Interviewer: The target is endolysin, with this sequence: MLYSLQTKWLLLHLLLVSISVLVHGKRNVKASKEAIRLIKHHEGVRNKPYKCPAGLFTVGVGHLIGDGKTLPPEWNRTFTNEEIDGILKHDLNRFELGIHKMLPNVPLRQHEFDALVSFCFNLGLGCFQRSTIRQALLRGDKEAAMESLVKYCKAGGKILKGLQNRRLDERRLFLGV

The starting minibinder is: MIQSIAFEAGGVRWRVIVDEGKVYLQVIDDDDDPGSLSFVEVDPENVRAEAERRAAYVRRRRR

Here is the predicted structure of the unmutated complex.
Amino acid sequence: MLYSLQTKWLLLHLLLVSISVLVHGKRNVKASKEAIRLIKHHEGVRNKPYKCPAGLFTVGVGHLIGDGKTLPPEWNRTFTNEEIDGILKHDLNRFELGIHKMLPNVPLRQHEFDALVSFCFNLGLGCFQRSTIRQALLRGDKEAAMESLVKYCKAGGKILKGLQNRRLDERRLFLGV
Amino acid sequence: MIQSIAFEAGGVRWRVIVDEGKVYLQVIDDDDDPGSLSFVEVDPENVRAEAERRAAYVRRRRR
């Protein structure tokens, strides 16, 4: 009887852990429409190829066409919004995977993950890897993480207004407000 | 308003950010890069030249 009760309790515990892992894994694998909307809002969308400030061929939401030095004929056209979304979603794959790698065993709600995807898309995985944001998240302190995130808005000691606005939007998304 | 684009110049990967008409460069994916916000303002007319010039320094640090 006692052995049977311990076995049932263990099986229930294992089931609950397995369900939690599955739910968190599915919810945190891909950026949602909220991340995409926020990224598009701050970076803009161009449906035709253009040259970025470095003189490189670009389209959509900051998507470099190849190495950007030449414009292949198959890219020299107007893209639909659906095609632009597809390009962005594909570009987000490595950020989605990188965040999971850098935050092992850190539970994130979808909107929390979405905010981090936007941050990493903007400033890079290397920046996030070294950030006090990541350090706070690893210790379970989401409040400290968001206090840190909004500070990633400076260059040479000066606040870049566009970055500051983006960080505030990312914090708002992360906090669910 | 903020364009964030990754590119390669001088054997180094860079990120360019445009904020309120000003252009900034950052080294991407460099484990030796000390800061998360090591953006340097550059002349918009010389972005690639500035990246190429700075790349030589980055490559020397890797040796």

Designer: Every structure and binding effect discussed here is a computed prediction, not a measurement.

Interviewer: What does I5D/V23I do to the binder?

Designer: Its predicted effect is negative. In the starting design, I5 rests against the target's C52, T58 and G62, and V23 against its P53. The mutant has no reliable pose. Burying a charge at position 5 could be costly, but the two substitutions aren't separated.

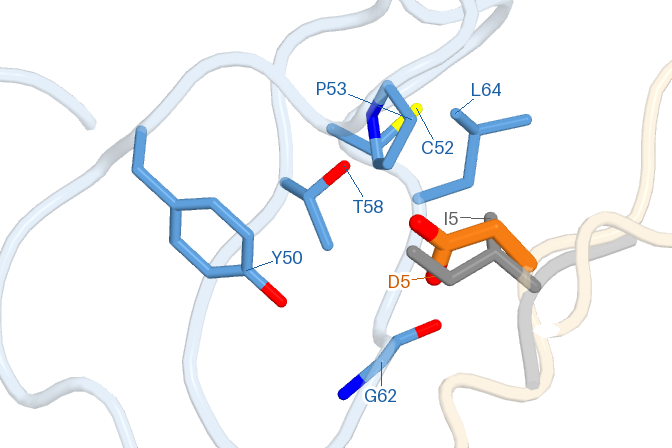
I5D near target C52, T58 and G62, with the old side chain gray, the new one orange and target residues blue. Dashes in these pictures mark polar contacts in a single prediction; the description keeps to bonds found in a majority of the models.

Interviewer: And V18P, in the second strand?

Designer: The predicted effect is negative. Proline keeps valine's contact with target P53, while binder L37 loses target K154. Proline lacks a backbone NH, so it may disturb the strand.

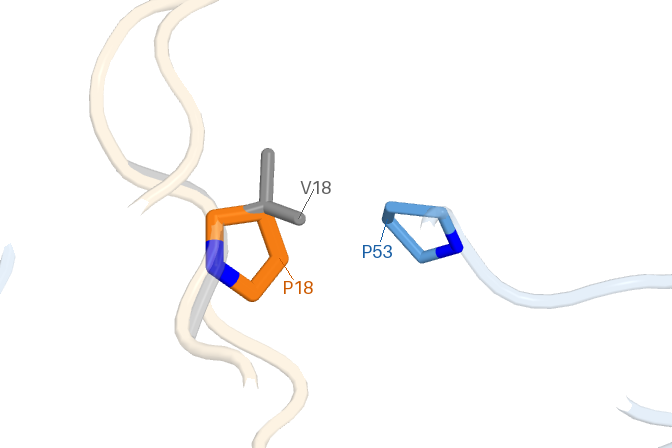
V18P beside target P53.

Interviewer: How does S4T/F7L fare?

Designer: This pair has a negative predicted effect. In the first strand, T4 adds a hydrogen bond to target E43 but gives up serine's bond to the target's N122 backbone. L7 meets target L64, whereas phenylalanine covered A54 and L56. Either change could be responsible.

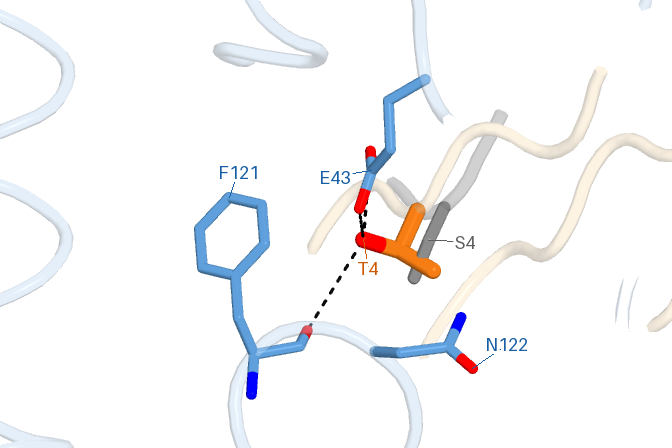
S4T with target E43, F121 and N122.

Interviewer: What about E20W/V47I?

Designer: The predicted effect is strongly negative. Loop residue E20 lies against target K161, and V47, in the helix, against target P53 and A54. With both enlarged, no dependable pose emerges. Crowding is possible at either site.

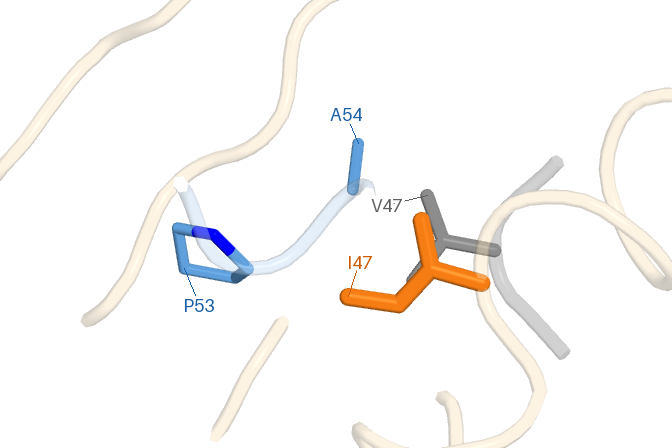
V47I beside target P53 and A54.

Interviewer: And E20Q/D33Y?

Designer: The predicted effect is neutral, so the starting design remains the current lead. Q20 still touches target K161, suggesting that this contact doesn't need a charge. Y33 only grazes target R130, from a loop position that had no steady partner.

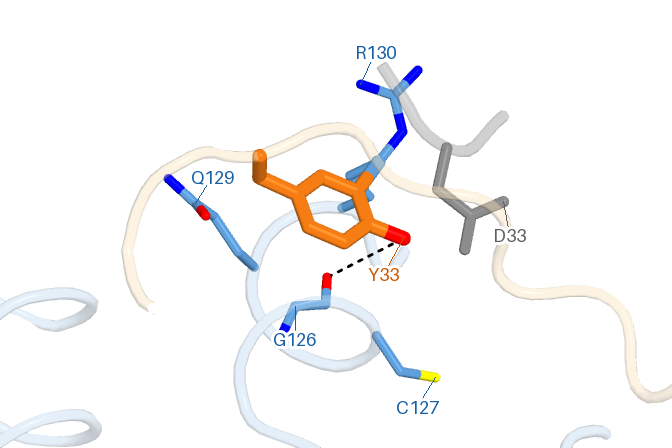
D33Y near target C127, Q129 and R130, with the old binder overlaid on the new pose.

Interviewer: What happens with G35E?

Designer: The predicted effect is strongly positive, and this mutant becomes the current lead. Glycine had no steady contact. Glutamate just brushes target K151, while binder D29 gains a salt bridge to target R130. I infer that extra negative charge suits this basic patch, or that replacing glycine steadies the loop.

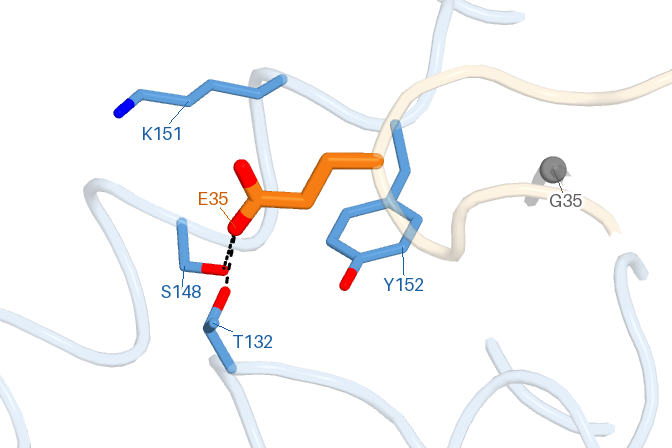
G35E near target K151 and Y152, with the old binder overlaid on the new pose.

Interviewer: With E35 in place, what does Q3R do?

Designer: It has a strongly negative predicted effect. Near the binder's N-terminus, Q3 lies against target Y50 and hydrogen-bonds to it. Arginine loses both contacts and sits near target R46, where like charges probably repel. The binder's D29 salt bridge also disappears.

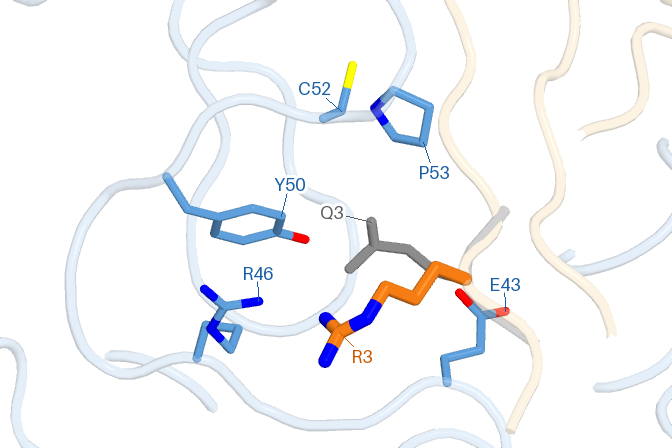
Q3R with target E43, R46 and Y50.

Interviewer: And I5P?

Designer: Here the predicted effect is strongly negative. Proline keeps target C52 and exchanges G62 for T58 and L64. However, binder Q3, S4 and R15 lose hydrogen bonds to target Y50, N122 and L123, respectively. The ring probably distorts the strand that positions this network.

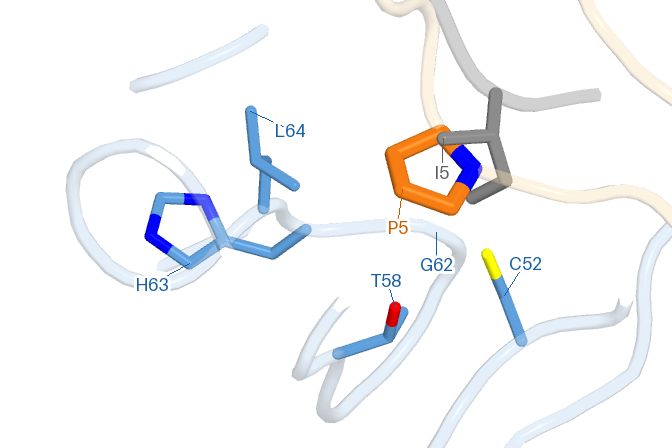
I5P among target C52, T58, G62 and L64.

Interviewer: How does I2T/V18T compare?

Designer: Its predicted effect is positive, making it the current lead, with E35 retained. T2 keeps isoleucine's backbone bond to target H42 and contact with L163. It also touches target G162 and adds hydrogen bonds to R166 and, through its backbone, N122. T18 meets target P53 just as valine did. The new bonds make T2 the likelier contributor, though neither substitution is tested alone.

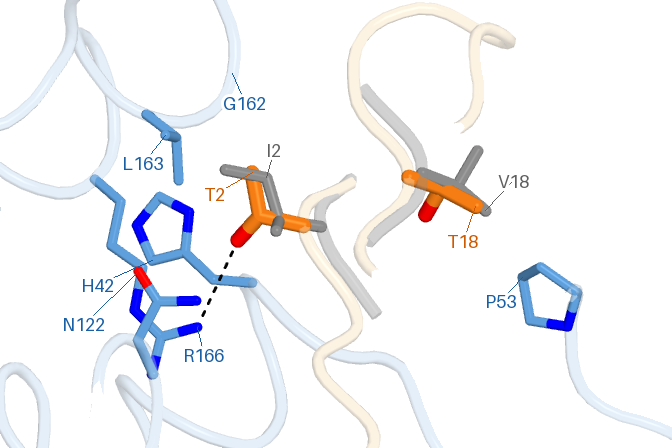
I2T/V18T with target H42, P53, N122, L163 and R166.

Interviewer: What about L37Q?

Designer: The predicted effect is negative. This loop leucine nestles against target L123, Y152 and K154, and forms a backbone hydrogen bond with K154. Glutamine only skims them, and binder E35 loses the salt bridge it makes to target K151 in the current lead. A nonpolar side chain seems to hold the loop better.

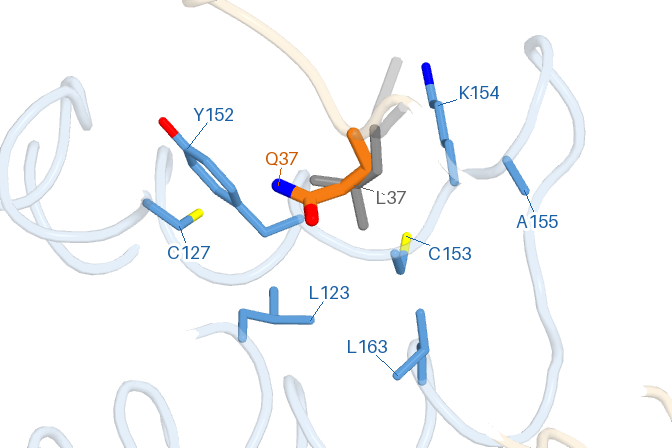
L37Q near target L123, Y152 and K154.

Interviewer: And R15K?

Designer: That gives a negative predicted effect. From the second strand, arginine hydrogen-bonds to the target's L123 backbone. Lysine still touches L123 but bonds to N122 instead, while binder S4 loses its N122 contacts and D29 its salt bridge. Charge alone seems insufficient, and arginine's reach and shape may matter.

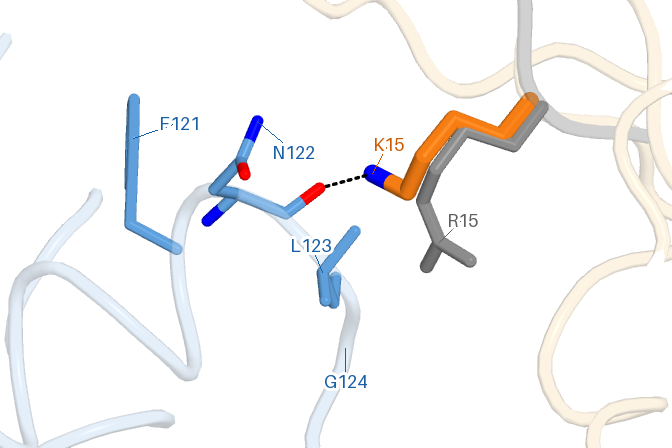
R15K beside target N122 and L123.

Interviewer: What does D19S/S36P do?

Designer: The predicted effect is negative, and large. D19, in the second strand, hydrogen-bonds to the backbone of target K161, G162 and L163, a good match for a carboxylate. Serine keeps only the contact with target L160. P36 loses serine's faint contacts with target K154 and G156, and binder E35's salt bridge goes too. The lost hydrogen bonds look costly, but proline may also reshape the loop.

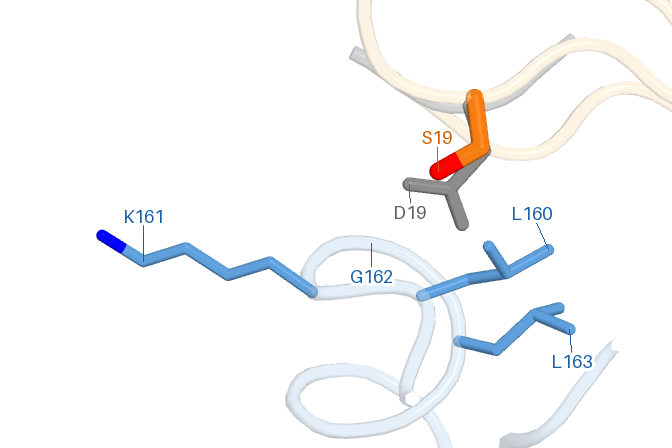
D19S with target L160, K161, G162 and L163.

Interviewer: And I5V/Y24W?

Designer: The predicted effect is neutral, and the current lead stays. V5 keeps target C52 but loses G62. In the third strand, W24 keeps tyrosine's contact with target L160 and adds A155. Both may be tolerated, or a loss and a gain may cancel.

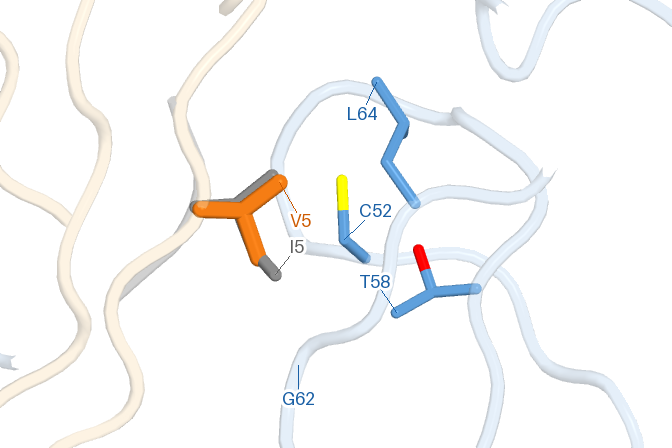
I5V near target C52 and G62.

Interviewer: How about S4E/V47F?

Designer: A strongly negative effect is predicted. S4 hydrogen-bonds with target E43 and N122, and V47 touches target A54, but the mutant cannot be placed reliably. Glutamate might repel E43, or phenylalanine might crowd the helix's contact.

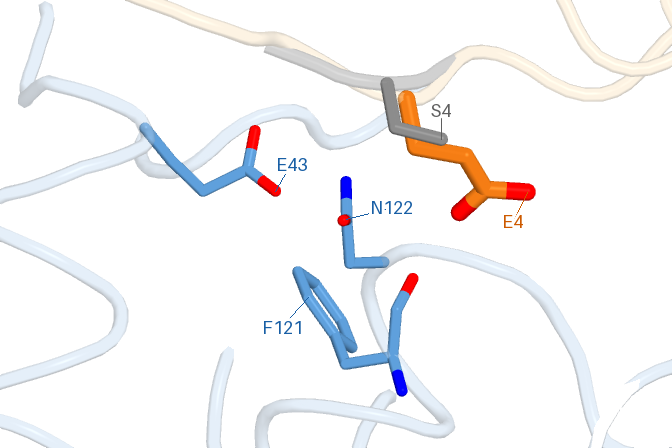
S4E beside target E43, F121 and N122.

Interviewer: And I5L/V47Y?

Designer: For this pair, the predicted effect is strongly negative. L5 leaves target C52 and G62 for L56 and L64, while Y47 adds target L56 to valine's A54 contact. Binder S4 loses its backbone bond to target E43. The first strand seems to shift despite the new nonpolar contacts, and either substitution could drive that.

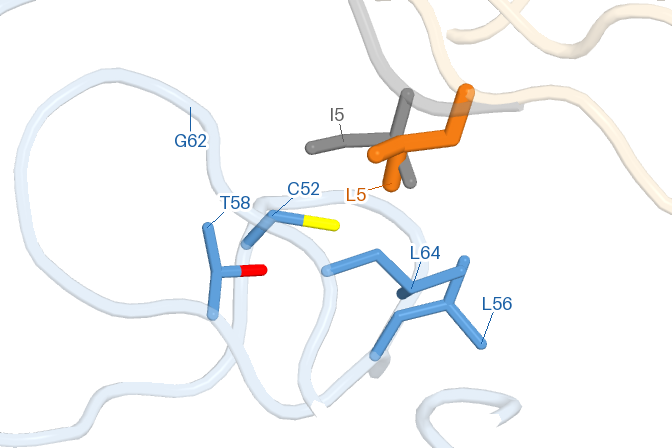
I5L among target C52, L56, G62 and L64.

Interviewer: What happens with T2V/L37G?

Designer: The predicted effect is strongly negative. Valine resembles threonine in shape but lacks its hydroxyl. It keeps the backbone bond to target H42 and loses the bonds to N122 and R166. G37 loses all of leucine's steady contacts, with target L123, Y152 and K154. Both losses plausibly contribute.

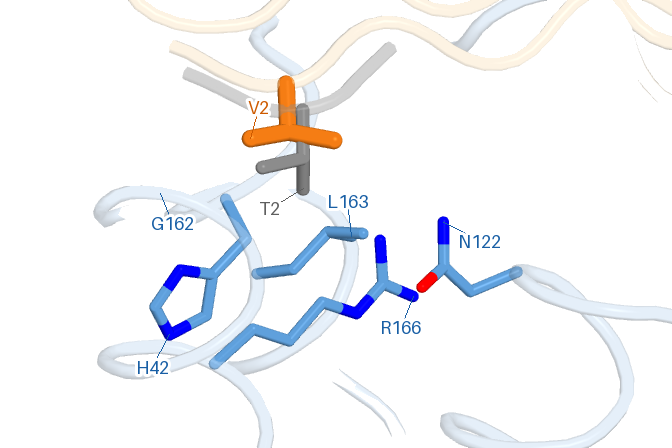
T2V with target H42, N122 and R166.

Interviewer: And D30F?

Designer: Its predicted effect is neutral. This loop aspartate only brushes target R130, and phenylalanine bonds to it through the binder's backbone, which needs no aromatic ring. Binder E35's salt bridge is lost. The current lead stays.

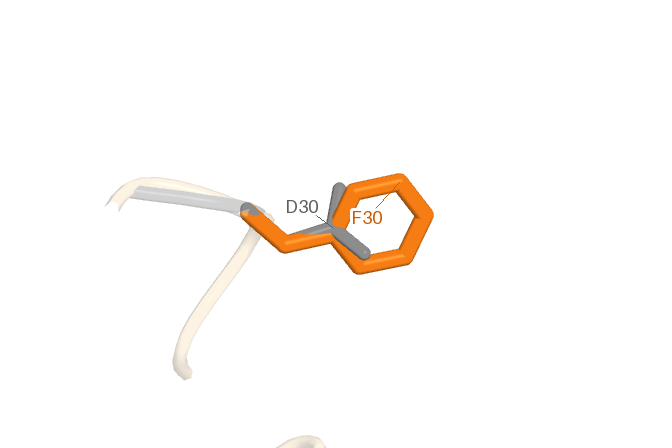
D30F, with no target residue close enough to be drawn.

Interviewer: What about A6N/D30S?

Designer: The predicted effect is neutral as well. In the first strand, N6 grazes target L64, as alanine did, and also R94. S30 makes a backbone bond to target R130, as F30 does, and binder E35's salt bridge again goes. That suggests the bridge alone doesn't explain the benefit of G35E.

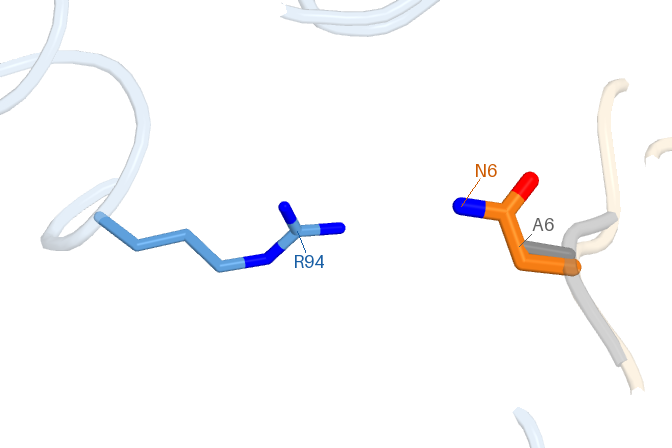
A6N near target R94.

Interviewer: Which design is best overall?

Designer: The one carrying I2T/V18T/G35E, with a confidently modelled interface and a strongly positive predicted effect relative to the start. Its sequence is: MTQSIAFEAGGVRWRVITDEGKVYLQVIDDDDDPESLSFVEVDPENVRAEAERRAAYVRRRRR

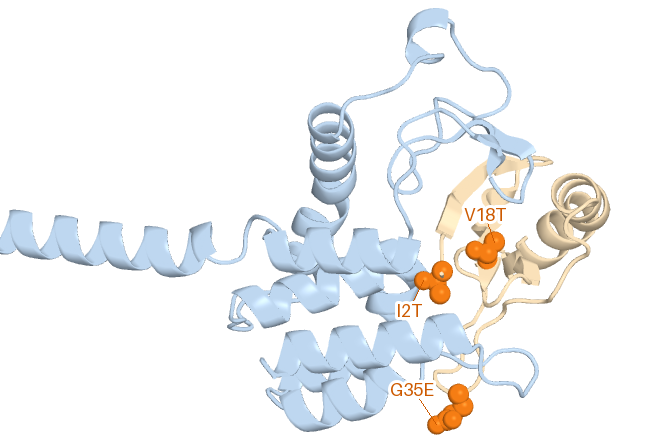
The final complex, with the target pale blue, the binder pale orange and side chains that differ from the start as orange spheres.

Interviewer: What does this target want from a binder?

Designer: The predictions favor a polar N-terminal segment: T2 bonding to target H42, N122 and R166, Q3 to target Y50, and a small S4 to target E43 and N122. They also favor R15 and D19, which reach the target's backbone at L123 and at K161 to L163.

Nonpolar contacts complete the fit, with isoleucine or perhaps valine at position 5 against target C52, F7 over target A54 and L56, and L37 against target L123 and Y152. The binder's loop does best with glutamate at 35, alongside D29 and D32, facing target K151 and R130. Positions 30 and 33 appear tolerant.

The predictions argue against proline at strand positions 5 and 18, arginine at 3, lysine at 15 and glutamine at 37. Larger side chains at 4 and 47 also look unfavorable, though that evidence comes only from paired substitutions.